# Single replacements in a nanobody designed against a Sphingomonas DUF6894 protein

The target was a DUF6894 domain-containing protein from Sphingomonas sp. BK235. Its binding site comprised helical residues L25, V28, R29 and R72, strand residues R54, I65, Y66, S67 and P69, and the loop from D61 to V64. All structures and binding outcomes reported here were predicted by computation, and none was measured.

Target sequence: MALRFFHLRGVDEVLDQTGCEVDGLDIVRSTALRAARDVMSGDVREGKLDLRLRIDVETQDGAVIYSLPFARAISLFKNAEAA

Starting nanobody (VHH): QVQLQESGGGLVQAGGSLKLSCTASGLTVSDYAMGWFRQIARKKREFVASIVGFRGTTNYLDSVKGRFIISRDDAKNTLYLQMNSLKPEDTAVYYCAASEFYDSKTGRIEPEYWGQGTQVTVSS

Predicted starting complex, target first:
């Protein structure tokens, strides 16, 4: 178990002041994915989706150990070649 | 399926230069912490250089600082190592490596994926 902080970064910034205890890198990956998708879900309800954002995962001493761009957290499907 | 393919190795005279390339598929080089390691005969693989994080921060083994330059080309999904002022002690198999995880303060990576390696031989 290690305390990790899941920050929203990019054109906006929302820092995780609480953190959560995670047990291993697989949990870091899945937690970051859930955090990114939770933000996107709320944003889509407001009619926006900003893929310039990311989740940065930091240790207690401020080292970034993982970064998940929003573009890598979802799959987008659209018609062939939008003009 | 992640694949890393090195190229650009070969035989070069001391003082010469080589540029190694690593073409990636199944991952995006700008989303991963990327690095070069080398294996000198009968020794463990040694860290050479890394490029990590959103800003592309670079880190180098002390003995190659100022001689080697790591870079990436996002459009070609390719990692490079420009190797200048080569010495016989740089002779090794060079490996491209990738990890989702890194340490932004030290530039250390724990490689999850490896290429097959490319031989660099520096003659006196």

Residues are numbered sequentially along each chain, not by an antibody scheme. In the starting model, binder CDR3 residues E100, F101, Y102, S104 and K105 made most of the interface, joined by D31 in CDR1 and F54 in CDR2.

Candidate 1. S104A likely made the nanobody a much looser binder than the starting design. Binder S104 had rested against target V64 and hydrogen-bonded to its backbone, including through its own main chain. With alanine, no reliable complex was predicted. Alanine retains the main chain but lacks the hydroxyl, suggesting that a polar side chain mattered here.

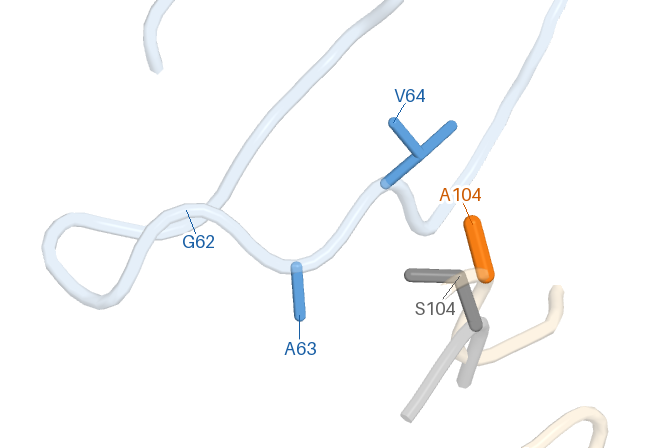
Binder replacement S104A beside target G62, A63 and V64, with the old side chain in gray, the new one in orange and target residues in blue. In every panel, a dashed line is a polar contact in that particular model; some don't hold up in repeat predictions, and the text doesn't count them.

Candidate 2. E112D, in CDR3, left predicted binding about as it was. The glutamate had only grazed target R29, and the shorter aspartate made no persistent contact, so that marginal interaction appeared dispensable. E112 was retained.

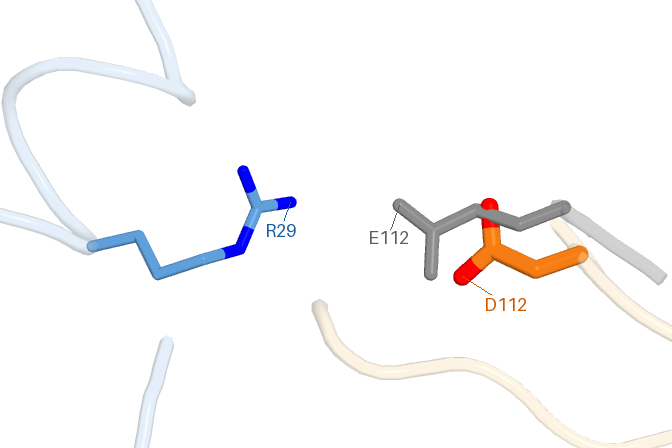
Binder replacement E112D near target R29.

Candidate 3. The predicted effect of Y102N was a large reduction in target engagement. Binder Y102 had lain against target V64 and I65, with a main-chain hydrogen bond to I65 and a hydrogen bond to S67. The asparagine variant could not be placed with confidence. Its small amide probably could not substitute for the ring on this nonpolar surface.

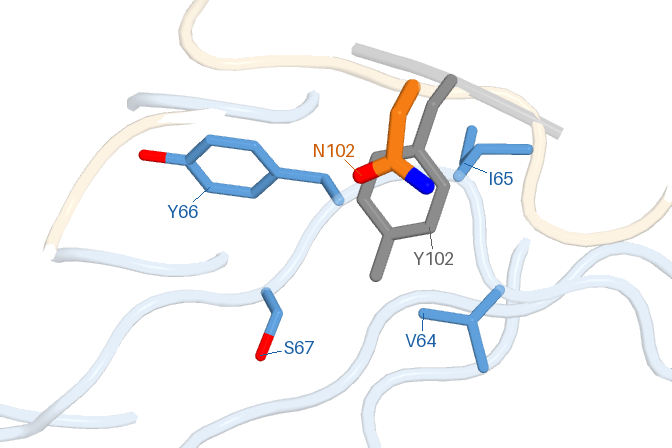
Binder replacement Y102N with target V64, I65, Y66 and S67.

Candidate 4. Binding was modelled for D103R, which hurt it. Binder D103, in CDR3, had only brushed target A63 and V64, yet arginine left the complex without a dependable pose. Such light contacts did not explain the loss, although reversing the charge may have been unfavorable near an arginine-rich site.

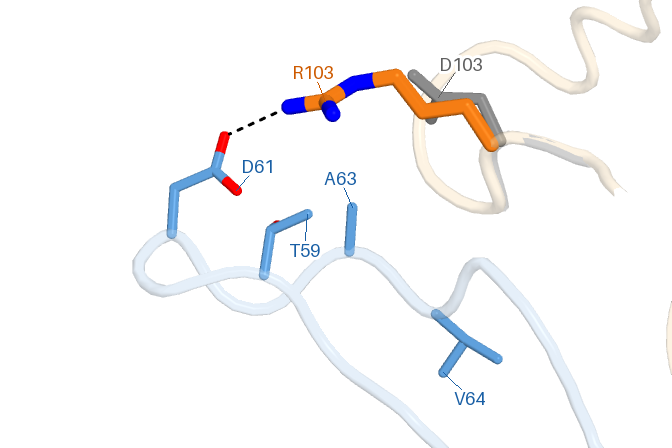
Binder replacement D103R with target T59, D61, A63 and V64.

Candidate 5. In silico, the S104D variant's affinity improved greatly over the starting design. Aspartate preserved serine's packing and hydrogen bonds with target V64, and the contact changes arose elsewhere. Binder E100 gained a hydrogen bond to target Y66, while binder Y102 gained packing on Y66 and lost its hydrogen bond to S67. Binder D31 shifted its packing from target R72 to P69. Together with the alanine result, this suggested that a small polar residue supported the loop, with aspartate seating it better. S104D was carried forward.

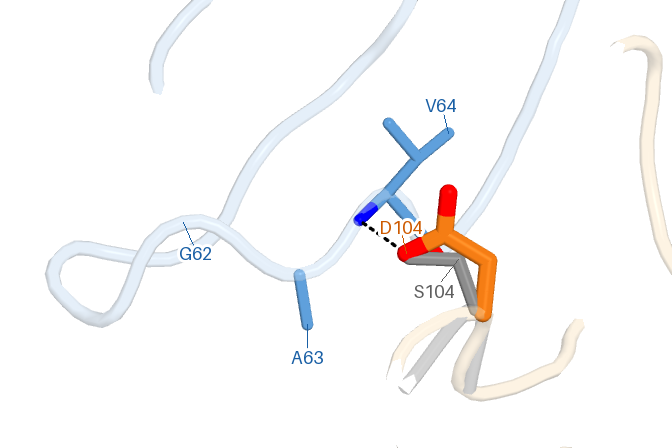
Binder replacement S104D beside target G62, A63 and V64.

Candidate 6. F101Y greatly weakened the predicted association relative to the best design so far. Binder F101 had nestled among target L25, V28, R29 and Y66. Tyrosine kept L25 and Y66, lost V28, and exchanged packing on R29 for a hydrogen bond. The hydrogen bond from binder E100 to target Y66 also disappeared, as did the packing of binder Y102 there. The hydroxyl probably displaced the ring from a snug, largely nonpolar pocket.

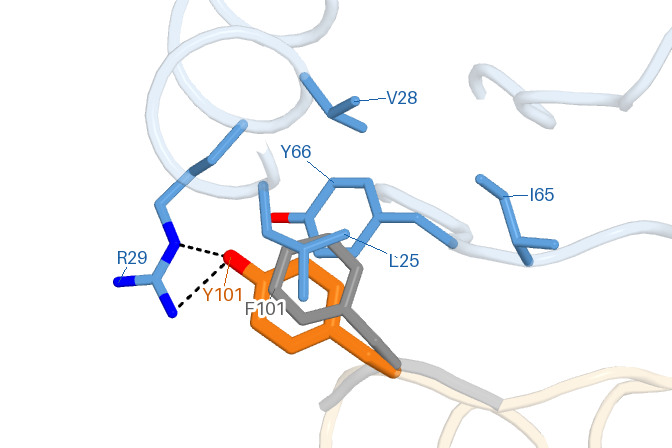
Binder replacement F101Y among target L25, V28, R29, I65 and Y66.

Candidate 7. E100D likely produced a much looser binder than the best design so far. Binder E100 had formed a salt bridge with target R29 while packing against and hydrogen-bonding to Y66. Aspartate kept the bridge and the packing and added a bridge to target R72, and binder E112 also paired with R29. However, the hydrogen bond to Y66 was lost, along with the packing of binder Y102 on that residue. Glutamate's reach apparently counted for more than additional charge pairs.

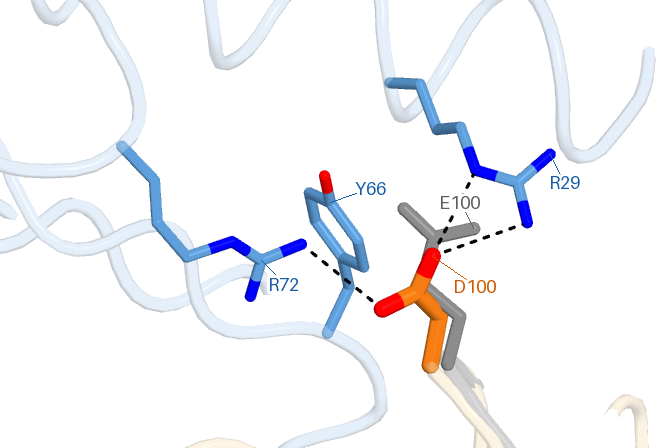
Binder replacement E100D with target R29, Y66 and R72.

Candidate 8. F101I sharply weakened modelled binding. Isoleucine touched target L25 and Y66 but, unlike phenylalanine, reached neither V28 nor R29, and binder E100 lost its hydrogen bond to Y66. Hydrophobicity alone seemed insufficient, since a shorter, branched side chain did not span the pocket as the flat ring had.

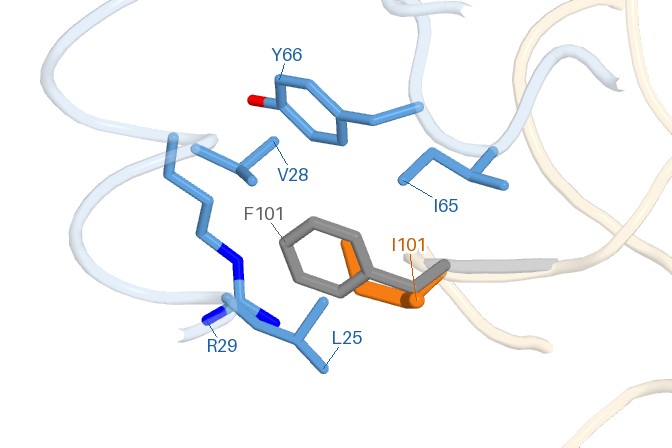
Binder replacement F101I among target L25, V28, R29, I65 and Y66.

Candidate 9. With D103S, predicted target engagement was reduced relative to the best design so far. Serine skimmed target A63 and V64 just as aspartate had, but target Y66 lost its hydrogen bond with binder E100 and its packing with binder Y102. Because both serine and arginine fared worse, the aspartate may have contributed indirectly, through its negative charge or by shaping CDR3.

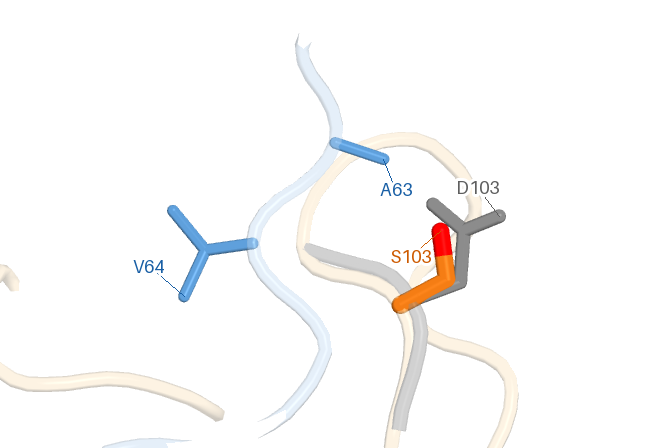
Binder replacement D103S near target A63 and V64.

Candidate 10. Binding was computed for Y102F, which helped it. Phenylalanine reproduced tyrosine's packing on target V64, I65 and Y66 and the main-chain hydrogen bond to I65, so the contacts alone did not account for the gain. The tyrosine had already lost its bond to target S67 in candidate 5, and removing an unpaired hydroxyl may have lowered the cost of burying the ring. Y102F was carried forward alongside S104D.

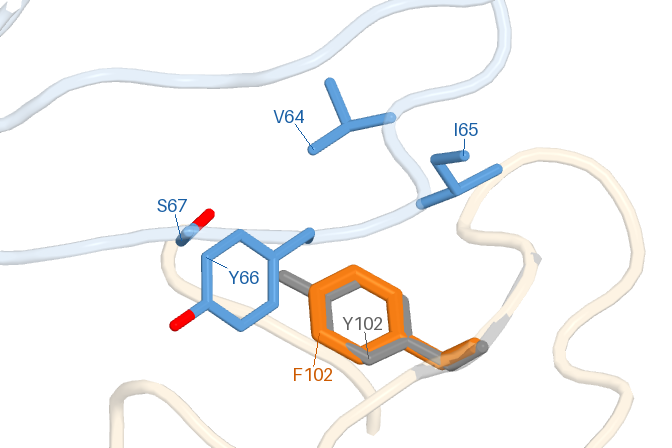
Binder replacement Y102F with target V64, I65, Y66 and S67.

Candidate 11. The D31Q variant's computed affinity declined relative to the best design so far. In CDR1, glutamine maintained aspartate's contact with target P69 but, being neutral, gave up the salt bridge to R72. That charge pair was the likely value of the position.

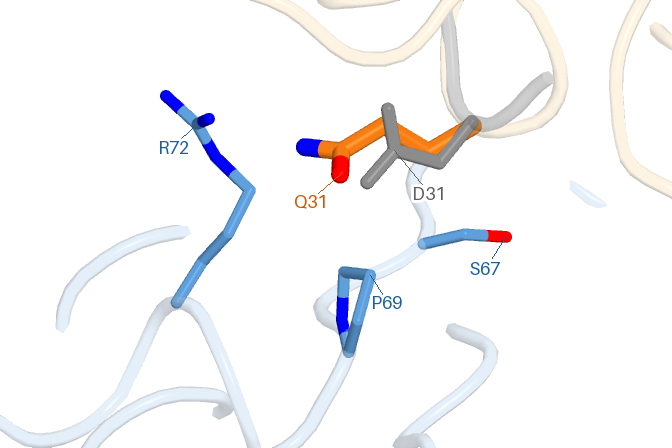
Binder replacement D31Q with target S67, P69 and R72.

Candidate 12. V52I did not appreciably alter the predicted association. Neither valine nor isoleucine at this CDR2 position held a lasting contact with the target, so the added methyl group presumably had nothing to engage. V52 was retained.

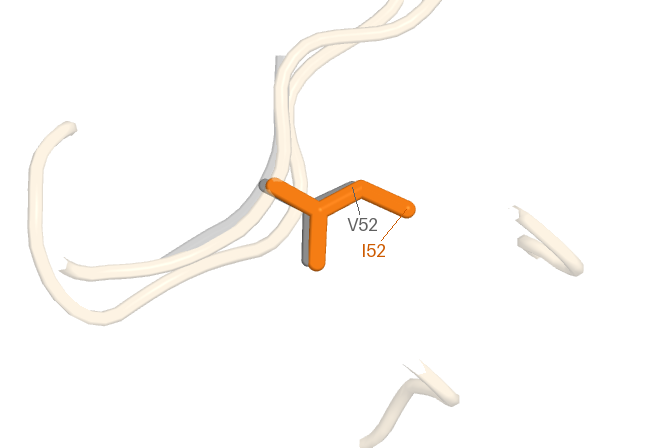
Binder replacement V52I, with no target residue close enough to be drawn.

Candidate 13. F54L likely made the nanobody a looser binder than the best design so far. By this stage, binder F54 in CDR2 covered target R54, S67 and P69, whereas leucine reached only R54. Binder Y32 came to rest against target R72, but binder D31 lost its salt bridge there. The broader ring probably steadied this flank of the interface.

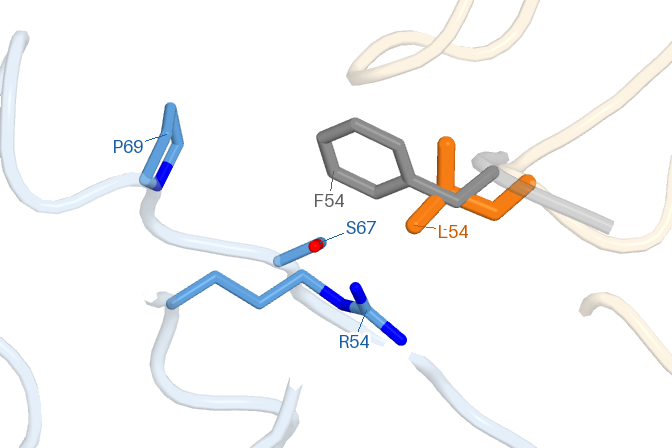
Binder replacement F54L with target R54, S67 and P69.

Candidate 14. F101E severely weakened predicted binding. The ring's contacts with target L25, V28, R29 and Y66 gave way to a model with no trustworthy binding position. Although R29 offered a possible charge partner, a carboxylate was probably too costly to bury beside leucine and valine.

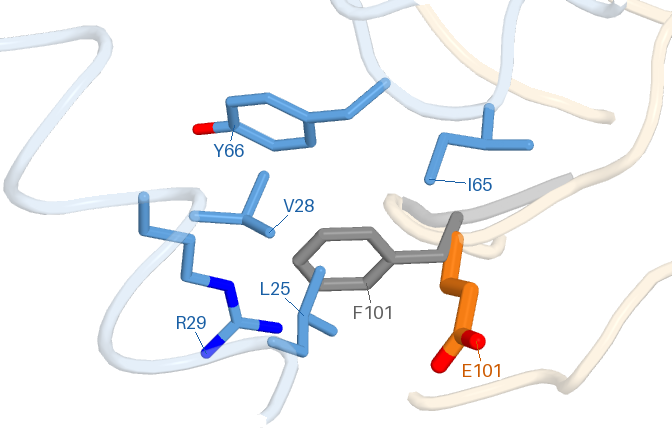
Binder replacement F101E among target L25, V28, R29, I65 and Y66.

Candidate 15. For E110S, modelled target engagement was comparable to the best design so far. Neither residue at this CDR3 position touched the target consistently, which suggested that not every acid in the loop was needed. E110 was retained.

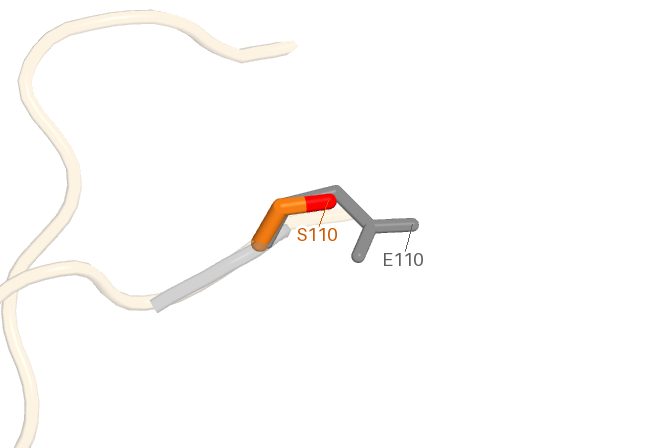
Binder replacement E110S, with no target residue close enough to be drawn.

Candidate 16. Binding was predicted for D103L, which hurt it badly. Aspartate's faint contacts with target A63 and V64 were not converted into hydrophobic packing, and no credible complex emerged. As with arginine and serine, an indirect effect of losing the aspartate was the plausible cause.

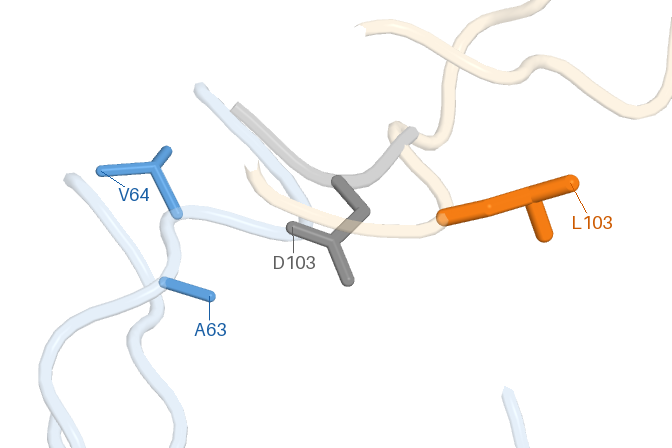
Binder replacement D103L near target A63 and V64.

The best design overall was candidate 10, carrying S104D and Y102F. It was predicted to bind far better than the starting design, although confidence in its modelled interface was only moderate.

Final sequence: QVQLQESGGGLVQAGGSLKLSCTASGLTVSDYAMGWFRQIARKKREFVASIVGFRGTTNYLDSVKGRFIISRDDAKNTLYLQMNSLKPEDTAVYYCAASEFFDDKTGRIEPEYWGQGTQVTVSS

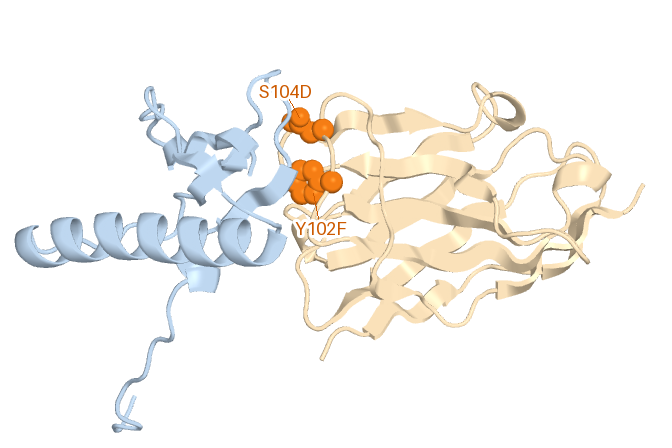
The whole final complex, with the target in pale blue, the binder in pale orange and the S104D and Y102F side chains as orange spheres.

For this target, the predictions favored an interface carried by CDR3. Binder position 101 needed phenylalanine among target L25, V28, R29 and Y66, and position 102 did best with phenylalanine along target V64 to Y66. Position 100 preferred glutamate, long enough to engage both target R29 and Y66. Aspartate was favored at position 104, against target V64, and at position 103 despite little direct contact. On the flank, binder D31 supplied an acid for target R72, and binder F54 a ring across target R54, S67 and P69. Binder K105 contacted target D61 to A63 but was never varied, while positions 52, 110 and 112 tolerated the replacements tried. The predictions argued against shrinking the rings or making them more polar, shortening E100, placing alanine at 104, or removing the acids at 31 and 103.